Substitutions in a minibinder for a bacterial nucleotidyltransferase family protein

The binder covers a largely helical patch of its target, a bacterial nucleotidyltransferase family protein, where aromatic and aliphatic side chains lie among charged ones, with loops and a strand at the edges.

Target sequence: MTQQQLLQTLRHAQKELQANFGIEKIAIFGSYARNQAQEGSDVDIAILQTQKKDYFSRLKAIHYLEKLLNKKVDMGYLDTMRTIIRQQVEKEMIHVE

Starting binder, 84 residues: SSEKKYEKVIKVVDKIREQKSDEEAIELVKKLAEDPEFQDEELVEVLEDIIEDYKENPDDFNEDDKEIVVLLKLLLKLLRKKMQ

This is the structural model for those sequences.
Amino acid sequence: MTQQQLLQTLRHAQKELQANFGIEKIAIFGSYARNQAQEGSDVDIAILQTQKKDYFSRLKAIHYLEKLLNKKVDMGYLDTMRTIIRQQVEKEMIHVE
Amino acid sequence: SSEKKYEKVIKVVDKIREQKSDEEAIELVKKLAEDPEFQDEELVEVLEDIIEDYKENPDDFNEDDKEIVVLLKLLLKLLRKKMQ
């Protein structure tokens, strides 16, 4: 899966993420954002905006995306990341439009 | 498999949220621990991961989530007894 295929798939999923899980804005980071992903690479997603922090709704969103992408998904809130990690994510992240 | 990894815990959480009282939720958890469908080592591992994530990242959990974590801890305790 290429970076562009990932972004296109997530773009199409945006309505479901908002309607069913309250997740309003996301970005990719990590190997897919750096265009260095290999077969077996995890998909790293930052939540940039959400209606509320709801752990089990996020878990459902992870499950939904893992089924859609057929890949392991790590999803976290940008504003609760440790500062050093958040700063690195902000430098490399690509917003899903 | 990873495709089914979260299915059982999501089902547990949904069933807990359907209960109308703490007493009913506790009785549900006791019943789930006796149900062979939920006597699953992958479910135990996911429960352990969620509980650890709560310890490390409590700000990711709202107040309703924290109440659910209490019941998941009970489920984990009961499953460990039943499966051992």
């Amino acid at each position: 899966m290429t970076q562009q295929q990932l972004l296109q798939t997530l773009r199409h999923a945006q309505k479901e993420l908002q309607a069913n899980f309250g997740i309003e804005k996301i970005a990719i980071f990590g190997s897919y954002a750096r265009n260095q992903a290999q077969e077996g690479s995890d998909v790293d997603i930052a939540i940039l905006q959400t209606q509320k922090k709801d752990y089990f709704s996020r878990l459902k969103a992870i499950h939904y995306l893992e089924k859609l992408l057929n890949k392991k998904v790590d999803m976290g809130y940008l504003d609760t990341m440790r500062t050093i990690i958040r700063q690195q994510v902000e430098k490399e992240m690509i917003h899903v439009e | 498999s990873s495709e089914k990894k979260y299915e059982k815990v999501i089902k547990v959480v949904d069933k807990i949220r359907e209960q109308k009282s703490d007493e009913e939720a506790i009785e549900l958890v006791k019943k789930l621990a006796e149900d062979p469908e939920f006597q699953d080592e992958e479910l135990v591992e996911v429960l352990e991961d969620i509980i650890e994530d709560y310890k490390e990242n409590p700000d990711d959990f709202n107040e309703d989530d924290k109440e659910i974590v209490v019941l998941l801890k009970l489920l984990l305790k009961l499953l460990r007894k039943k499966m051992q």

All structures and effects on binding here are computed estimates, not measurements. Each variant is made from, and compared with, the best design so far, called the template.

1. Would you expect E7N/D65Y to improve, impair or maintain binding? It likely impairs it greatly. In the template, binder Glu7 grazes target His63, while Asp65, in helix 4, lies against target Asp54, Tyr55 and Phe56 and hydrogen-bonds to the Tyr55 backbone. The variant cannot be placed reliably on the target. A bulky ring may not fit at position 65, though either substitution could be responsible.

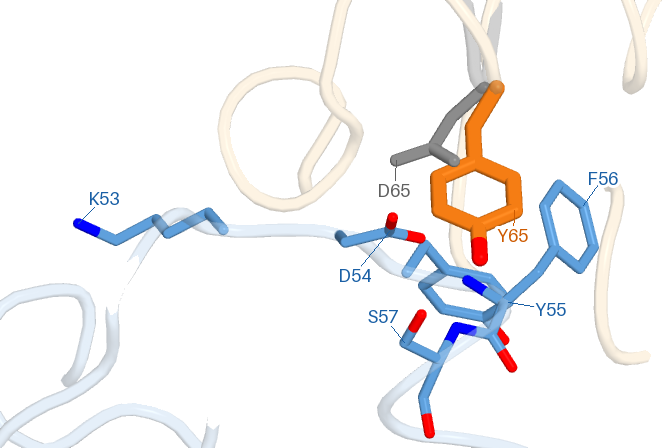
D65Y, overlaid on the template's pose near target Asp54, Tyr55 and Phe56, with the old side chain gray, the new one orange and target residues blue. Here and below, any dashes link polar atoms that lie close in one sampled model; the text counts only contacts that most of the models share.

2. Is E3Y/F61M a poorer binder than the template? Yes, it is predicted to be far poorer. Near the binder's N-terminus, Tyr3 gains a backbone hydrogen bond to target His63 and leans on Glu66 and Lys67. Met61 still meets target Tyr55, but binder Tyr6 leaves His63. The new contacts may not repay that loss or the removal of the Phe61 ring.

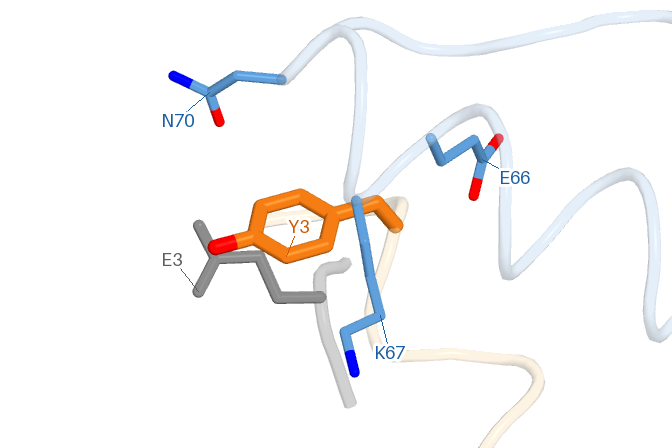
E3Y with target Glu66, Lys67 and Asn70.

3. If D65Q/R80K were made, would it lose grip on the target? Yes, its modelled grip loosens sharply. Gln65 keeps the hydrogen bond to the backbone of target Tyr55 but no longer nestles against that residue. Binder Tyr6 gains target Ile62, while Asp60 loses target Arg58, Tyr77 and Thr80. Binder position 80 makes no lasting contact either way, so the longer side chain at 65 is the likelier cause.

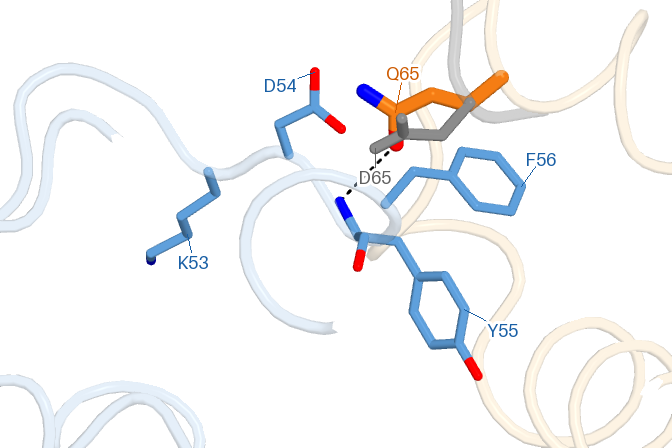
D65Q with target Lys53 to Phe56.

4. Should N62I be considered a gain-of-binding variant? No, it shows a large predicted loss. Asn62, in the binder's loop before helix 4, hydrogen-bonds to the backbone of target Lys53. Isoleucine rests against target Lys52 and Asp54 but has no polar group to make that bond, and binder Asp60 also loses its bond to target Thr80. Nonpolar contact seems a poor replacement here.

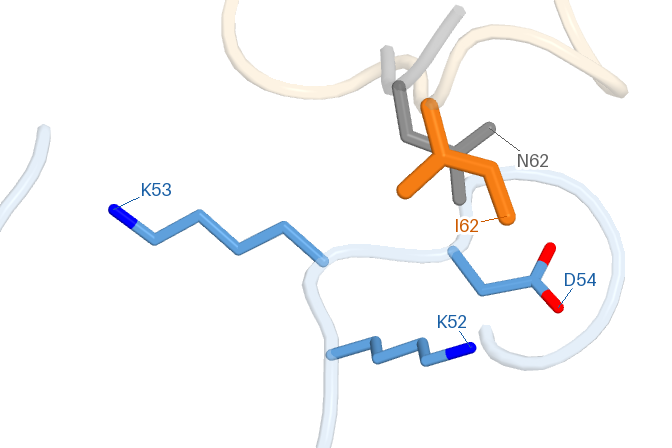
N62I with target Lys52, Lys53 and Asp54.

5. Could you say whether I50F/V69Q is a favourable change? It is computed to be strongly unfavourable. Phe50, in binder helix 3, touches target Tyr55 and Phe56 as isoleucine does. Gln69 gives up valine's slight contact with Phe56, and binder Asp65 also parts from that ring. Either added bulk or added polarity could be unsettling this hydrophobic cluster.

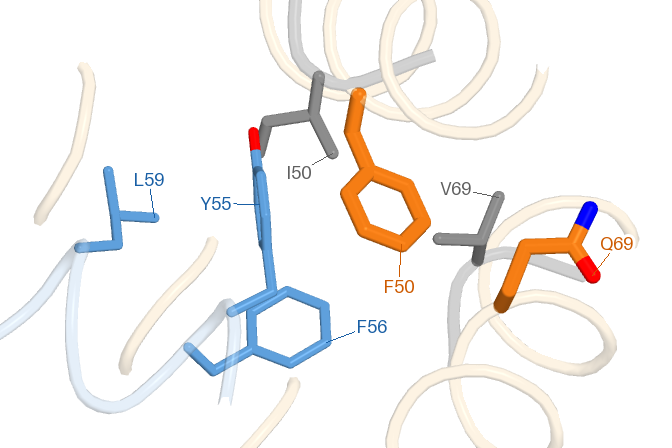
I50F/V69Q with target Tyr55, Phe56 and Leu59.

6. Does D60R improve, impair or maintain binding? It likely impairs it. The binder's loop residue Asp60 forms a salt bridge with target Arg58, lies against Tyr77 and hydrogen-bonds to Thr80. Arginine loses all of this and sets a positive charge beside Arg58, presumably repelling it. A new backbone hydrogen bond from binder Glu3 to target His63 does not appear to compensate.

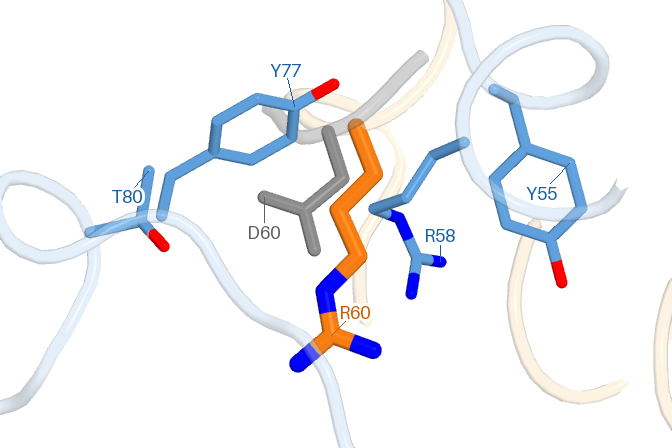
D60R with target Arg58, Tyr77 and Thr80.

7. Is Y6I/D53Y a poorer binder than the template? Yes, the prediction is poorer. Ile6, in helix 1, keeps tyrosine's contacts with target Leu59 and His63, and binder Glu7 settles against His63. In helix 3, Tyr53 still touches target Tyr55 but lacks aspartate's hydrogen bond to it, and the salt bridge to Arg58 becomes a hydrogen bond. Losing the acid may be the cost, though the smaller residue at 6 could contribute.

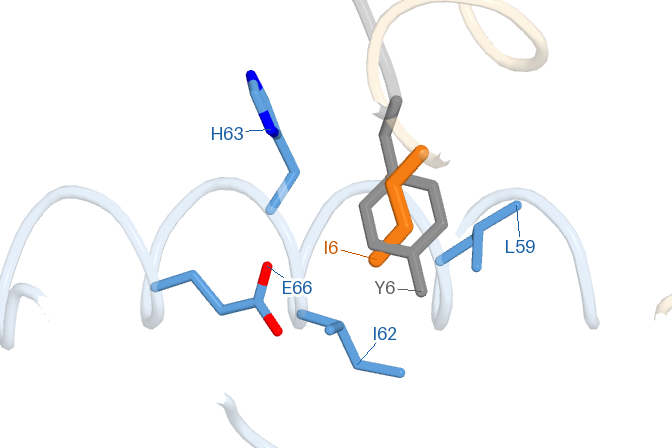
Y6I with target Leu59, Ile62 and His63.

8. Would D14F lose grip on the target? Yes, its grip is expected to loosen. Asp14, in binder helix 1, forms a salt bridge with target Lys60. Phenylalanine can only lie along the lysine, leaving its charge unpaired. Binder Arg17 no longer sits near the like charge of Lys60, but that relief seems to be worth less than the bridge.

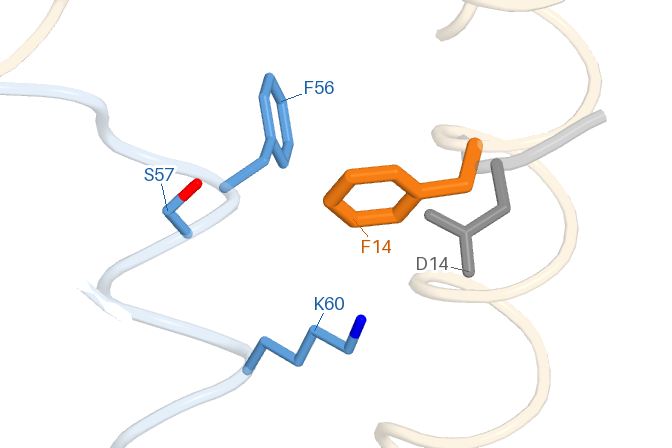
D14F with target Phe56, Ser57 and Lys60.

9. Does F61Y/V69K count as a gain-of-binding variant? No, it loses heavily in the prediction. Tyr61 stays against target Tyr55, while Lys69 drops valine's light touch on Phe56. Elsewhere, binder Tyr6 leaves target His63, Ile50 leaves Phe56, and Asp53 loses its hydrogen bond to Tyr55. Polar groups beside the hydrophobic cluster may disturb the fit, but the two substitutions cannot be separated.

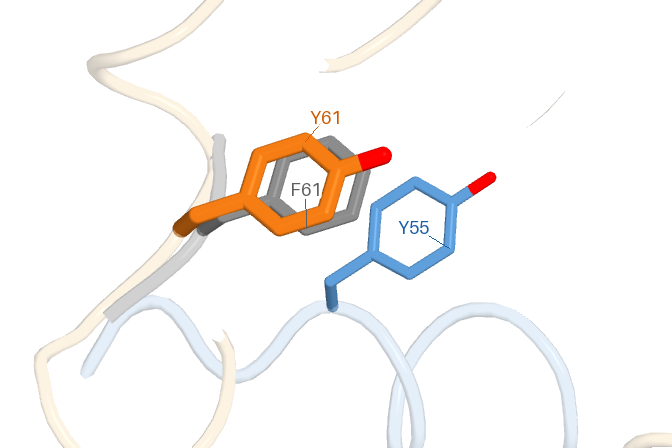
F61Y with target Tyr55.

10. Would you call D60E a favourable change? It is modelled as unfavourable. Glutamate preserves the salt bridge to target Arg58 but loses the contact with Tyr77 and the hydrogen bond to Thr80. Taken with D60R, this suggests that charge alone is not enough: aspartate's shorter reach seems to matter too.

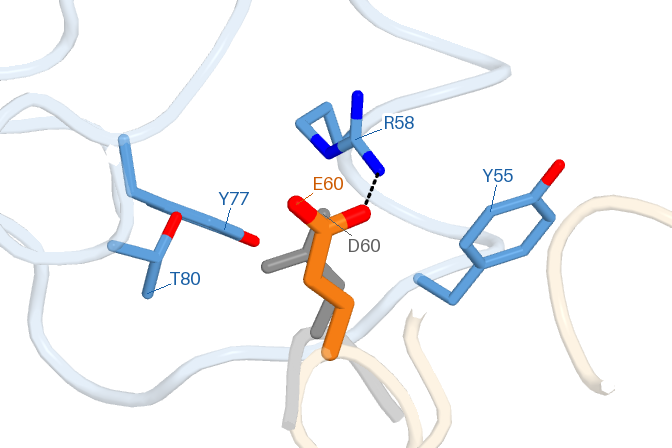
D60E with target Arg58, Tyr77 and Thr80.

11. Is I68L likely to improve, impair or maintain binding? It likely maintains it. In binder helix 4, both isoleucine and leucine rest on target Phe56. They have the same size and nonpolar character, so the ring seems indifferent to their branching. The template keeps Ile68.

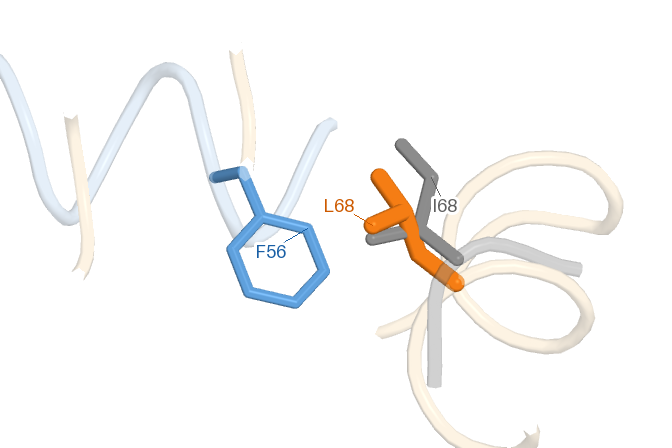
I68L with target Phe56.

12. Is D65N a poorer binder than the template? No, it is predicted to be better. Binder Asp65 puts a negative charge next to target Asp54. Asparagine turns that likely repulsion into a hydrogen bond, while keeping the contacts with Tyr55 and Phe56 and the bond to the Tyr55 backbone. Unlike tyrosine or glutamine, it removes the charge with almost no change of shape, which probably explains the gain. This variant becomes the template.

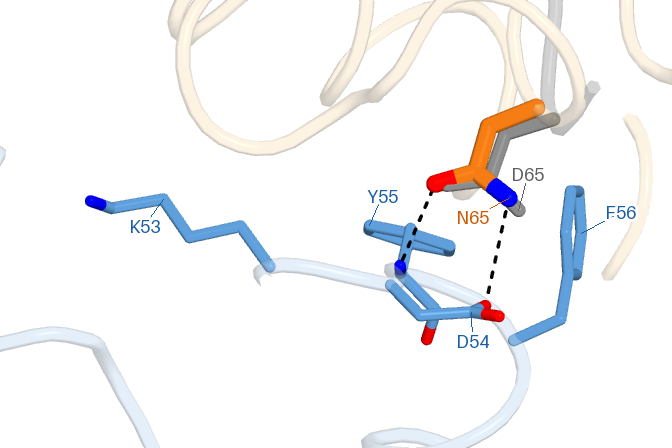
D65N with target Lys53 to Phe56.

13. If E3K/R17Q were made, would it lose grip on the target? No, its computed grip tightens. Binder position 3 only brushes the target's surface, as glutamate or lysine. Gln17, in helix 1, gives up arginine's salt bridge to target Asp54 but also removes a positive charge near Lys60. Binder Asp60 gains a backbone-to-backbone hydrogen bond with target Tyr55. Eased repulsion may help, though neither substitution is tested alone. Both join D65N in the template.

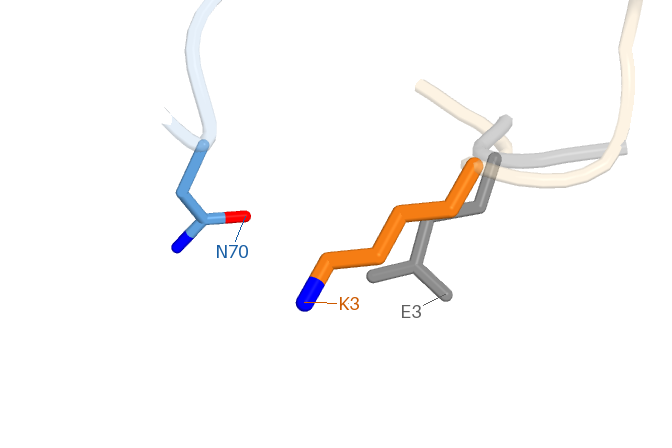
E3K with target Asn70.

14. Should E41P/I51F be considered a gain-of-binding variant? No, the predicted effect is neutral. Both positions are in binder helix 3, and neither has a lasting contact with the target before or after, which probably explains why so little changes. The template stays as it is.

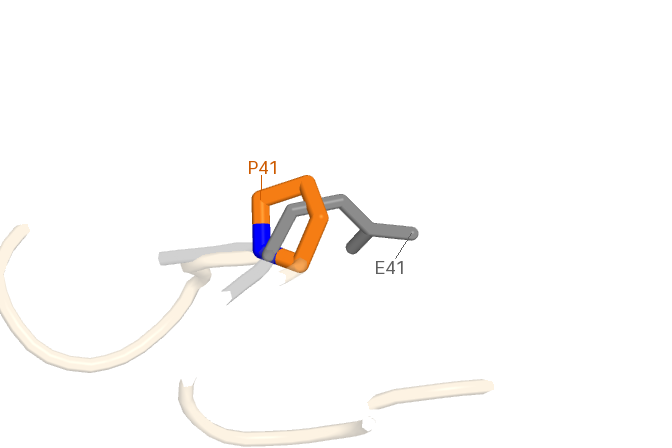
E41P, with no target residue close enough to be drawn.

15. Can you tell whether F61L is a favourable change? It is expected to be highly unfavourable. Leucine loses the contact that the binder's Phe61 makes with target Tyr55. Binder Asp60 sheds its hydrogen bonds to Tyr55 and Thr80, and Tyr6 leaves target His63. New contacts from binder Gln17, Tyr54 and Asp59, to target Lys60, Tyr55 and Thr80 respectively, do not make up for this. The phenyl ring may hold the loop in position.

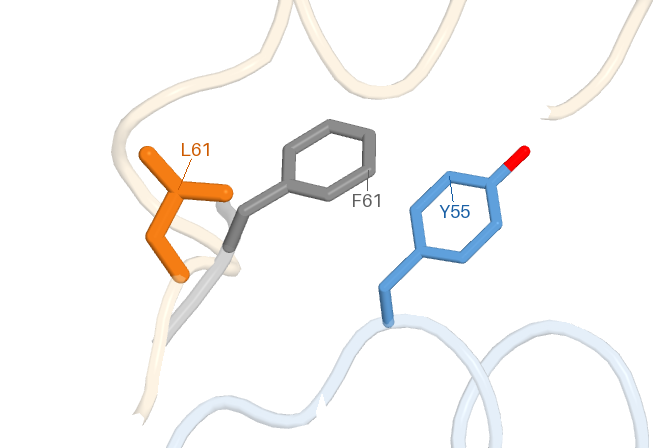
F61L with target Tyr55.

16. Does D59E improve, impair or maintain binding? It likely maintains it. The binder's loop residue Asp59 skims target Lys53 and Thr80. The longer glutamate lies more firmly against Thr80, but this peripheral contact seems to add little, and the template keeps Asp59.

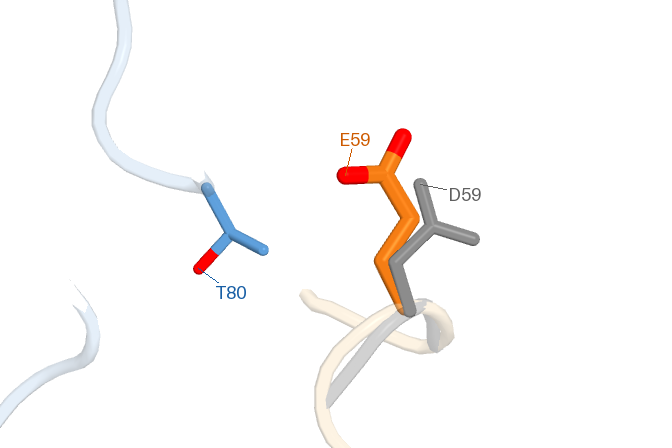
D59E with target Thr80.

The best design carries E3K/R17Q/D65N. It is predicted to bind far better than the starting binder, and its interface is modelled with confidence.

Final binder: SSKKKYEKVIKVVDKIQEQKSDEEAIELVKKLAEDPEFQDEELVEVLEDIIEDYKENPDDFNEDNKEIVVLLKLLLKLLRKKMQ

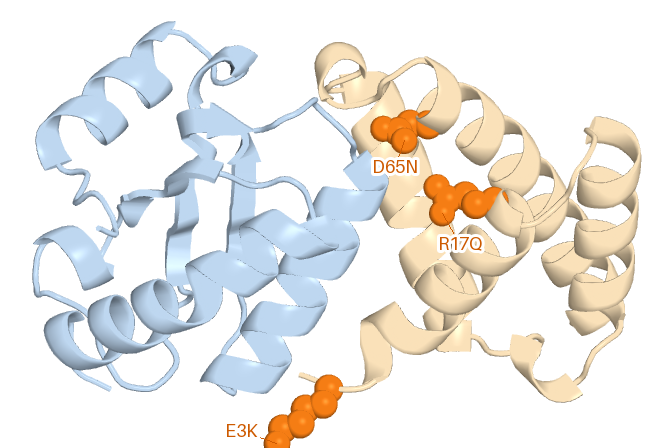
The final complex, with the target pale blue, the binder pale orange and the side chains that differ from the start as orange spheres.

For this target, the predictions favour a close nonpolar fit around its Tyr55 and Phe56, supplied by binder Val13, Ile50, Phe61, Ile68 and Leu72. Leucine serves equally at 68, whereas every variant replacing Phe61 fares far worse, as do both paired variants with a polar residue at 69. Binder Tyr6 and Ile10 extend the contact along the target helix toward His63.

Around that core, the predictions favour short polar side chains matched to their partners: binder Asp14 for target Lys60, Asp53 for Tyr55, Asp60 for Arg58 and Thr80, Asn62 for the Lys53 backbone, and neutral Asn65 beside Asp54. Lys3 and Gln17 are supported only as a pair. The predictions disfavour like charges facing each other, longer side chains at binder positions 60 and 65, and trading a salt bridge or hydrogen bond for nonpolar contact alone.